The target is a DUF2141 domain-containing protein from Flavobacteriales. Its binding site consists mostly of loops, along with two aromatic residues on strands and a leucine in a short stretch of helix. The binder is an 89-residue minibinder. All structures and outcomes described here are computed predictions, and none has been measured.

Target sequence: MSYVIAFLGLFLSALNNYSLTVEVKNVPNNKGTVYVGLFRPQDEWPTYGKQYKGKVVSAIKGKTVVTFAGLPAGKYALAVYHDENKNNKLDKNLVGMPTEIYGFSNNARATFSAPDFSDAQISLSKSITHSIMLK

Starting binder: NALTGGERRRLRADLERRFQYILDGAVAAMEYKARKGLPLGEPEFFFDQHAAPILAELSTPAQVRVFAEVYRAYKARLMAEVREIKARQ

Here is the predicted structure of the unmutated complex.
């Protein structure tokens, strides 16, 4: 009896269907795309291509909105980039130095690296909206 | 458009000082993450984020060429440090 109840509780908890709406703010223009990467504690934070889920949407100046639906309850972190790939390159960009305006959940930042997952961590226990400021 | 030999040497020295600061900070951050057993988190991306404002200060192709030389040398040193730190993990 006790094992069955506990097992069903874990199974039902894994079926939670929450939405995480991400408001990406300070998008400088309508050019290119906004990438939003969603990571769990076990994922290789914040390596591009190692995210749990990812979305790429057309950039909307000021605020770009992305929604992840059907998420189980748990801990997550977000990494966001604005990719202007359609812009003309200047002589300065001939150095081959790719740079993007970016952000992380909780607006976490470190000077010479990505913030730790724990600083960017959000707990999802209901459908929420989370805002991230690009810089 | 052309830099004198003196101007070139002064620019290079300034760039080398500034890139050494960036490299030192990046290495310290990577060493921290390695001590904590954390992923290094694409250190080349954050290195480039610090280098970009320096490039934005320059106005001539001759200056940009000096920047490119110093940037490439320090980027290579960064990648050597990444390899070394990863080998110790």

Residues belong to the binder unless marked as the target's. At the start, helix 1 lies against target Phe112 and reaches target Asp116, and the following loop meets target Glu44 and Tyr48. Helix 2 covers target Tyr102, Phe104 and Phe112, while helix 3 rests on target Val95 and Met97.

The first mutant, Ala26→Leu/Phe46→Leu/Ala51→Lys, scores far below the starting design. Phe46, in helix 2, originally packs against target Tyr102, Phe104, Phe112, Ser113 and Ala114, whereas the two alanines only graze the target. Leucine may fill this aromatic pocket poorly, but the mutant has no reliable pose in which to check.

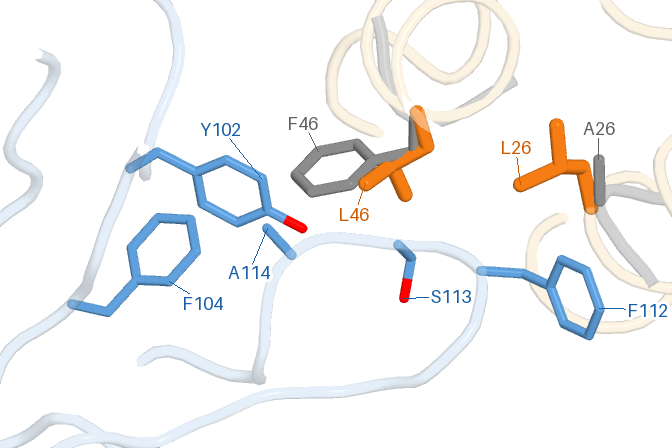
Phe46→Leu and Ala26→Leu overlaid on the earlier pose near target Tyr102, Phe104 and Phe112, with old side chains gray, new ones orange and target residues blue. The close-ups each come from a single predicted structure, whose polar contacts are dashed; a bond that most other predictions lack is treated as absent in the text.

Ile22→Pro/Asp48→Glu is predicted to destabilize the complex. In helix 2, the longer acid at position 48 moves from target Met97 to Pro98, and His50 stops packing on target Thr111. Position 22 still only brushes target Phe112, but proline lacks an amide hydrogen and may disturb helix 1.

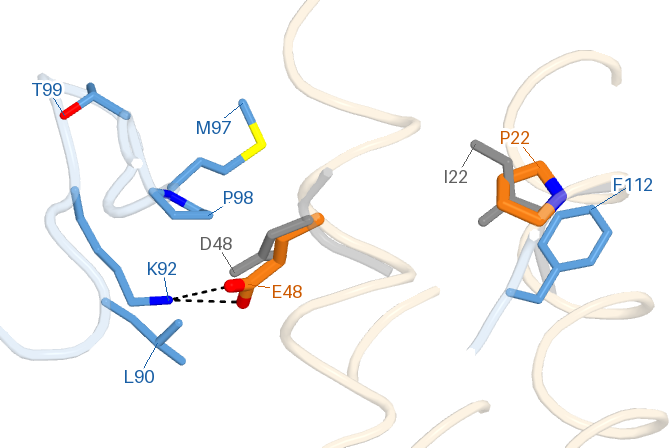
Asp48→Glu and Ile22→Pro with target Met97, Pro98 and Phe112.

Tyr32→Gln/Phe45→Val/Leu55→Phe scores below the starting design. Gln32 loses the tyrosine's hydrogen bond to target Asp116, and Val45 keeps target Tyr102 but not Tyr81. Phe46 and Gln49 also let go of target Tyr102. Phe55 trades target Lys92 for Val95, and Lys36 gains a salt bridge to target Asp116, apparently without making up for the losses.

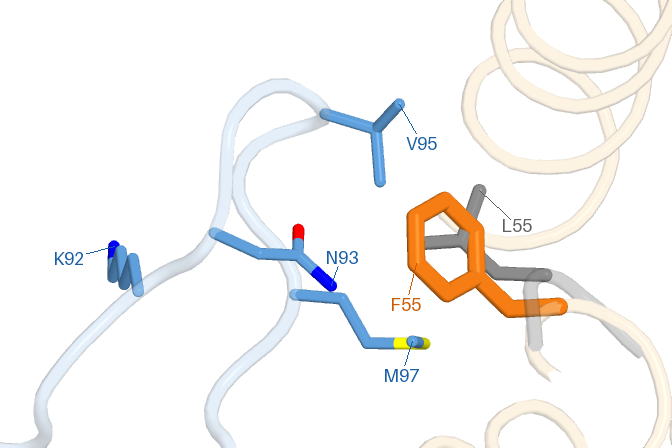
Leu55→Phe beside target Lys92, Val95 and Met97.

With Glu42→Met/Ala51→Val, the design scores about level with the start, which is retained. In the loop, methionine exchanges a hydrogen bond to the backbone of target Tyr48 for packing on target Pro46 and Thr47. Val51 remains peripheral, and Phe46 loses target Phe112. The gains and losses may simply cancel.

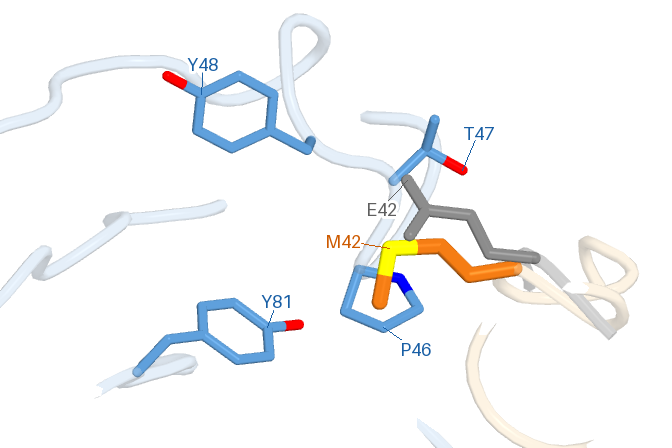
Glu42→Met beside target Pro46, Thr47 and Tyr48.

Leu58→Phe/Phe67→Lys is predicted to destabilize the complex severely, and no dependable pose emerges. Leu58 has no steady target contact to lose, but Phe67 in helix 3 packs on target Val95 and Met97. A charge beside these nonpolar residues could be costly, as could extra bulk at position 58.

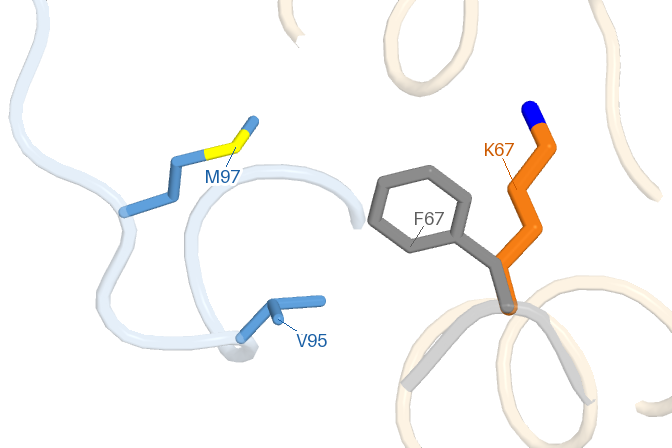
Phe67→Lys overlaid on the earlier pose near target Val95 and Met97.

Lys33→Ala/Pro39→Leu/Gln49→Ala scores far below the start and cannot be placed with confidence. Lys33 normally forms a salt bridge with target Asp116 and a hydrogen bond to the backbone of target Ala114, while Gln49 bonds to the backbone of target Glu100. Alanine can do none of this. The proline that packs on target Glu44 is gone too, so the blame cannot be apportioned.

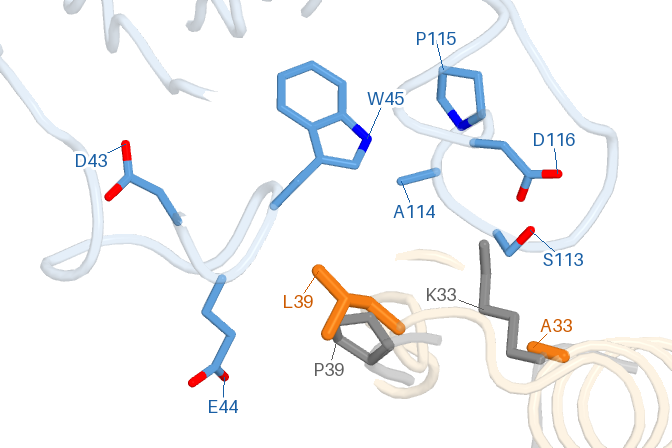
Lys33→Ala and Pro39→Leu overlaid on the earlier pose near target Glu44, Ala114 and Asp116.

For Lys33→Tyr/Ala51→Pro, the prediction is strong destabilization, again with an uncertain pose. Tyrosine cannot supply the positive charge that pairs with target Asp116. Ala51 scarcely meets the target, but a proline there could distort helix 2.

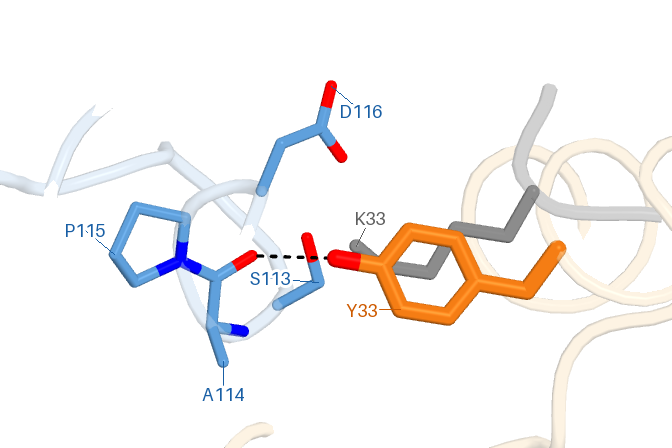
Lys33→Tyr near target Ala114 and Asp116.

Glu42→Leu/Val64→Leu scores far above the start and becomes the best design so far. Leu42 gives up the bond to target Tyr48 and packs on target Pro46. Nearby, Pro39 gains target Trp45, and Gly41 forms a backbone-to-backbone hydrogen bond with target Ala114. Leu64 only skims target Leu94, Phe67 and Ala68 stop packing on target Val95, and Gln49 loses its hydrogen bond. A better-seated loop is the likeliest source of the gain, though the two mutations are not tested apart.

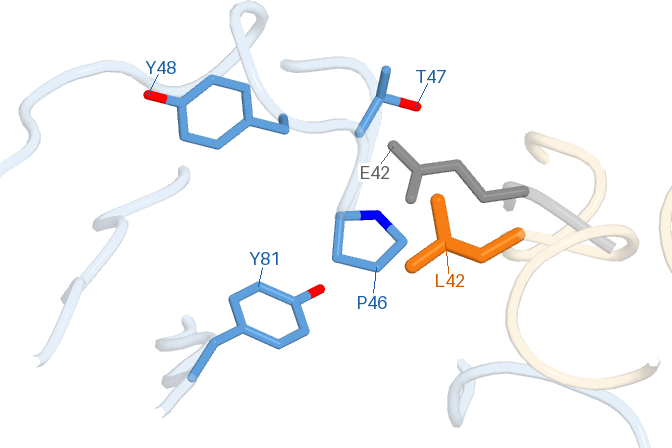
Glu42→Leu beside target Pro46, Thr47 and Tyr48.

On this new background, Ala29→Met/Pro39→Glu is predicted to destabilize the complex greatly, leaving no trustworthy pose. Ala29 lies against target Phe112, where methionine may not fit. Pro39 rests on target Glu44 and Trp45, so glutamate would both loosen the loop and bring like charges together.

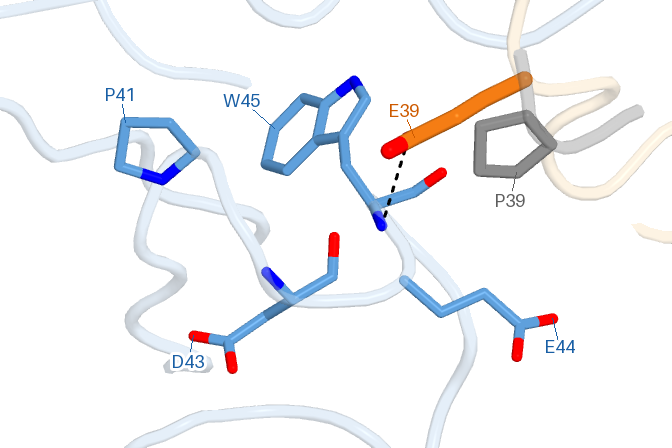
Pro39→Glu near target Asp43, Glu44 and Trp45.

Gly25→Val/Phe45→Leu/Tyr71→Ser scores far below the best design so far. The binder adopts a different pose: Val25 meets target Phe7, Leu10 and Phe11, and Leu45 leaves target Pro98 and Tyr102 for a patch around target Tyr52 and Tyr76. Ser71 retains none of the tyrosine's packing on target Val95 and Met97. Losing two rings while adding bulk beside target Phe112 probably undermines the original fit.

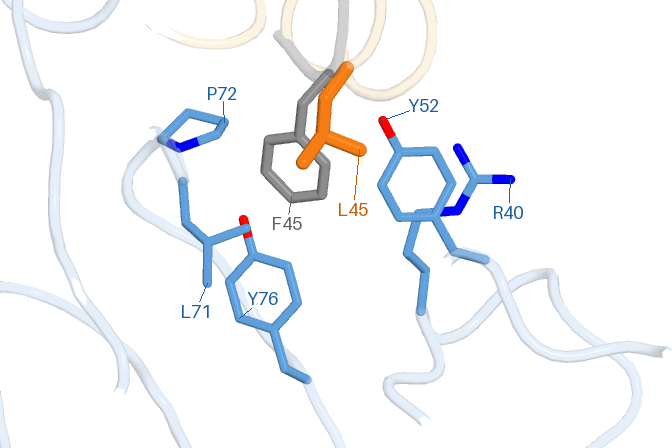
Phe45→Leu near target Arg40, Tyr52 and Tyr76, with the old binder overlaid on the mutant's pose.

Tyr32→Arg/Phe67→Val/Ala76→Asp is predicted to stabilize the complex, and all three mutations are carried forward. Arginine turns a hydrogen bond with target Asp116 into a salt bridge, placing a second positive charge beside that carboxylate. Leu38 now packs on target Asp116 and Gln49 on target Thr99, while Ala29 and Tyr71 each shed a contact. Phe67 had already become marginal, and neither Val67 nor Asp76 steadily touches the target, so the charge pair is the most plausible cause.

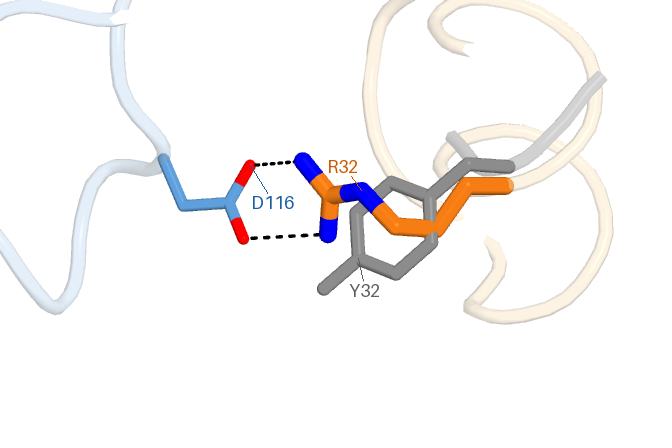
Tyr32→Arg beside target Asp116.

Ala29→Leu/Leu55→Glu scores far below this updated design and yields no credible pose. Leu55 in helix 2 packs on target Leu94, a poor partner for a carboxylate. Leucine at position 29 may also crowd target Phe112 and Ser113.

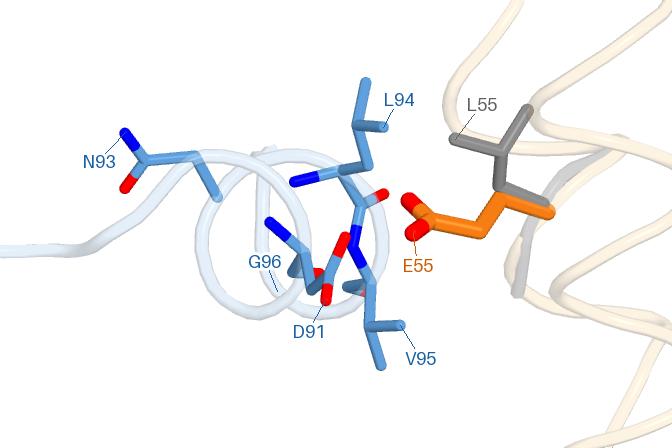
Leu55→Glu overlaid on the earlier pose near target Asp91, Leu94 and Val95.

Ala26→Arg/Leu55→Gly is predicted to be highly destabilizing. Arg26 packs on target Phe112 and bonds to its backbone, but Gly55 has no side chain to offer target Leu94. The Arg32 salt bridge and the hydrogen bonds of Gly41 and His50 also disappear. The new contact seems to come at the expense of established ones.

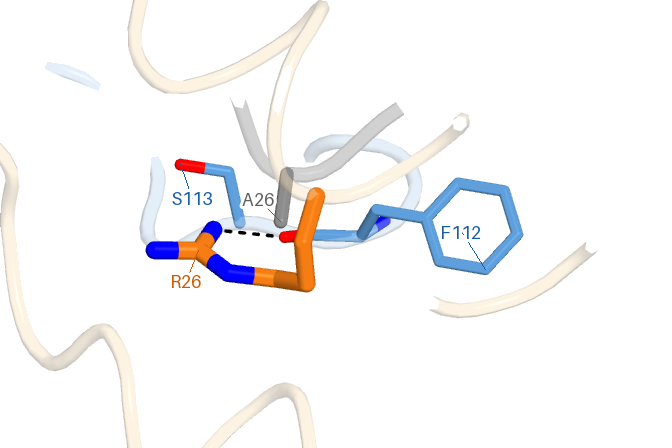
Ala26→Arg beside target Phe112 and Ser113.

Leu38→Tyr/Phe46→Tyr scores below the best design so far. Tyr38 packs on target Asp116 as leucine does. Tyr46 keeps most of its pocket but loses target Phe104, and Gln49 leaves target Thr99. Although small contacts form elsewhere, the pocket may have little tolerance for an added hydroxyl.

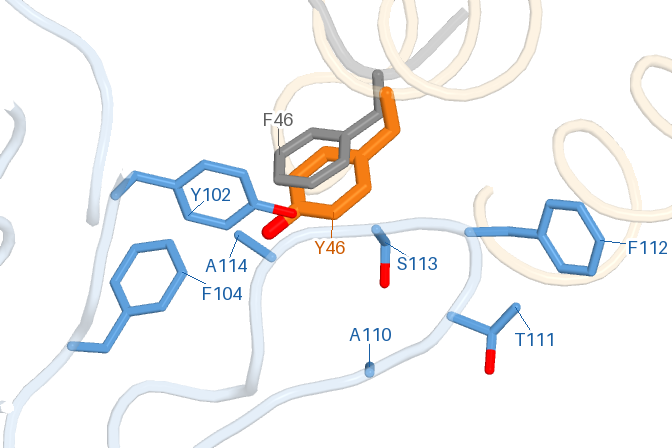
Phe46→Tyr among target Tyr102, Phe104, Phe112 and Ala114.

The prediction for Leu42→Ile/Ala52→Tyr is a less stable complex. Both positions keep their partners, target Pro46 and Met97 respectively, but Gly41 loses its bond to target Ala114. Isoleucine branches closer to the backbone than leucine and may reshape the loop, though the bulky Tyr52 could also contribute.

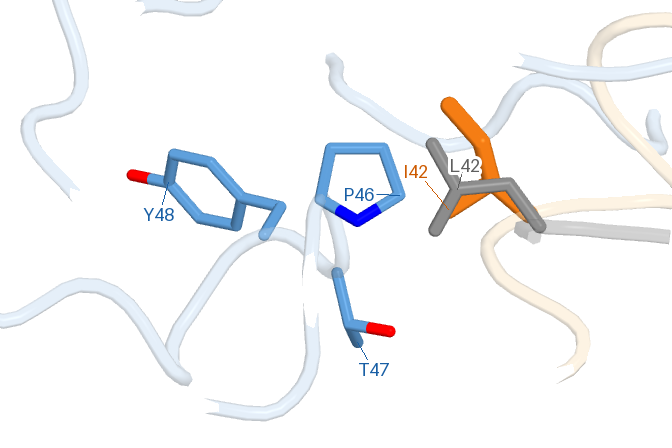
Leu42→Ile beside target Pro46, Thr47 and Tyr48.

Phe45→Leu/Leu64→Tyr scores far below the best design so far. Tyr64 reaches from helix 3 to hydrogen-bond with the backbone of target Val95, but Leu45 no longer holds target Tyr102, and Gln49 loses target Thr99. A peripheral bond appears to be a poor exchange for contact between two aromatic rings.

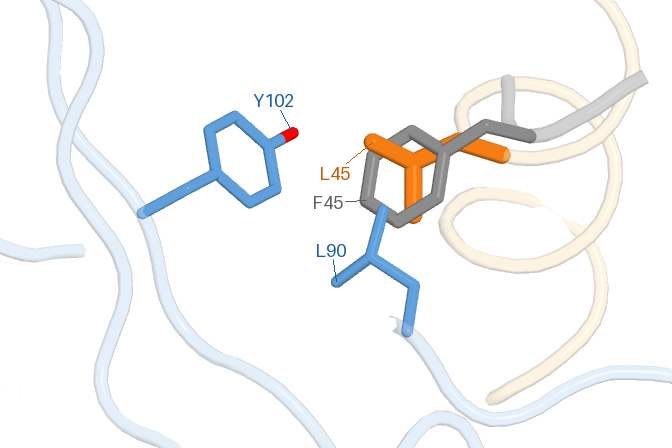
Phe45→Leu near target Leu90 and Tyr102.

Pro39→Ala/Gly41→Ser/Gln49→Ile is predicted to lower the stability of the complex. Ala39 keeps target Glu44 but loses Trp45, and Ser41 bonds to target Trp45 and Thr47 instead of Ala114. Ile49 retains target Tyr102 without Thr99, and the Arg32 salt bridge breaks. Proline's rigidity and glycine's freedom may together set the shape this loop needs.

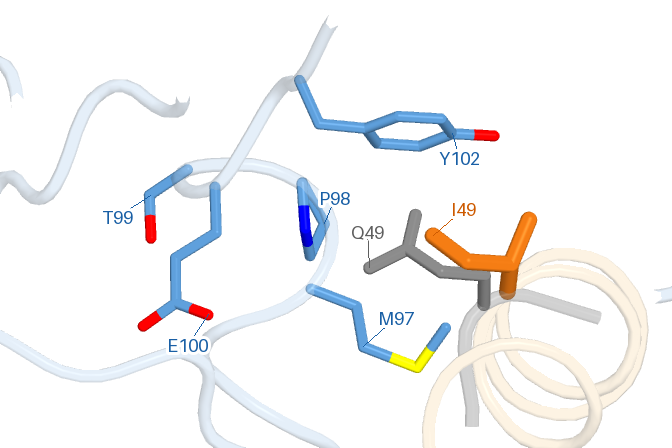
Gln49→Ile near target Thr99, Glu100 and Tyr102.

Leu40→Phe/Phe45→Gln/Leu55→Ile scores below the best design so far. The pose shifts, and Ile55 moves from target Leu94 to Val95 and Met97, while position 40 stays at the fringe. Gln45 still touches target Tyr102, but Phe46 no longer does, suggesting that a polar side chain supports this aromatic cluster less well.

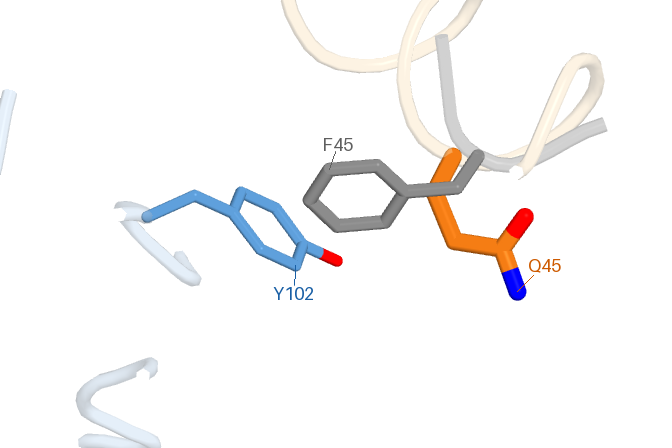
Phe45→Gln beside target Tyr102.

Leu42→Glu/Asp76→Ala, which restores two starting residues, is predicted to destabilize the complex. Glu42 leaves target Pro46 for Thr47 and regains its bond to target Tyr48, but the Gly41 hydrogen bond and Gln49's contact with target Thr99 vanish. Position 76 has no steady target contact either way, which points to leucine at 42 as the more important residue.

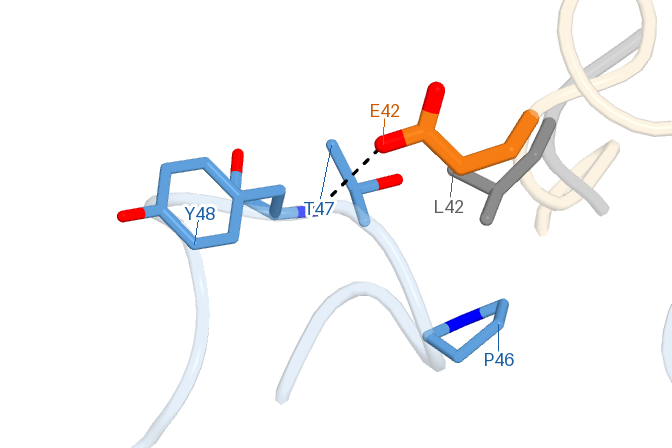
Leu42→Glu beside target Pro46, Thr47 and Tyr48.

The best design overall carries Tyr32→Arg/Glu42→Leu/Val64→Leu/Phe67→Val/Ala76→Asp. It scores far above the start, and its interface is predicted with confidence.

Final binder: NALTGGERRRLRADLERRFQYILDGAVAAMERKARKGLPLGLPEFFFDQHAAPILAELSTPAQLRVVAEVYRAYKDRLMAEVREIKARQ

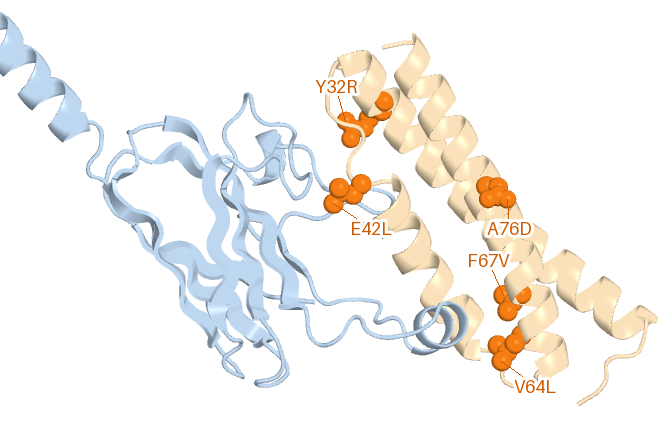
The final complex, with the target pale blue, the binder pale orange and side chains that differ from the start as orange spheres.

Because every mutant combines changes, the preferences at single positions are inferences. The predictions favor an aromatic center, with Phe45 on target Tyr102 and Phe46 in the pocket of target Tyr102, Phe104 and Phe112. Around it, Tyr21 and His50 pack on target Phe112, His50 bonds to the backbone of target Thr111, and Gln49 covers target Thr99. They favor positive charges at positions 32 and 33 facing target Asp116, and a loop with Pro39, Gly41 and Leu42 that packs on target Trp45 and Pro46 while bonding to the backbone of target Ala114. Target Leu94 is met by the hydrophobic surfaces of Leu55 and Tyr71.

The predictions disfavor replacing either central phenylalanine, enlarging positions 25, 26 or 29 beside target Phe112, introducing prolines into helices, and placing charges against the nonpolar patch at target Leu94, Val95 and Met97. An extra hydrogen bond at the edge is not expected to repay the loss of these established contacts.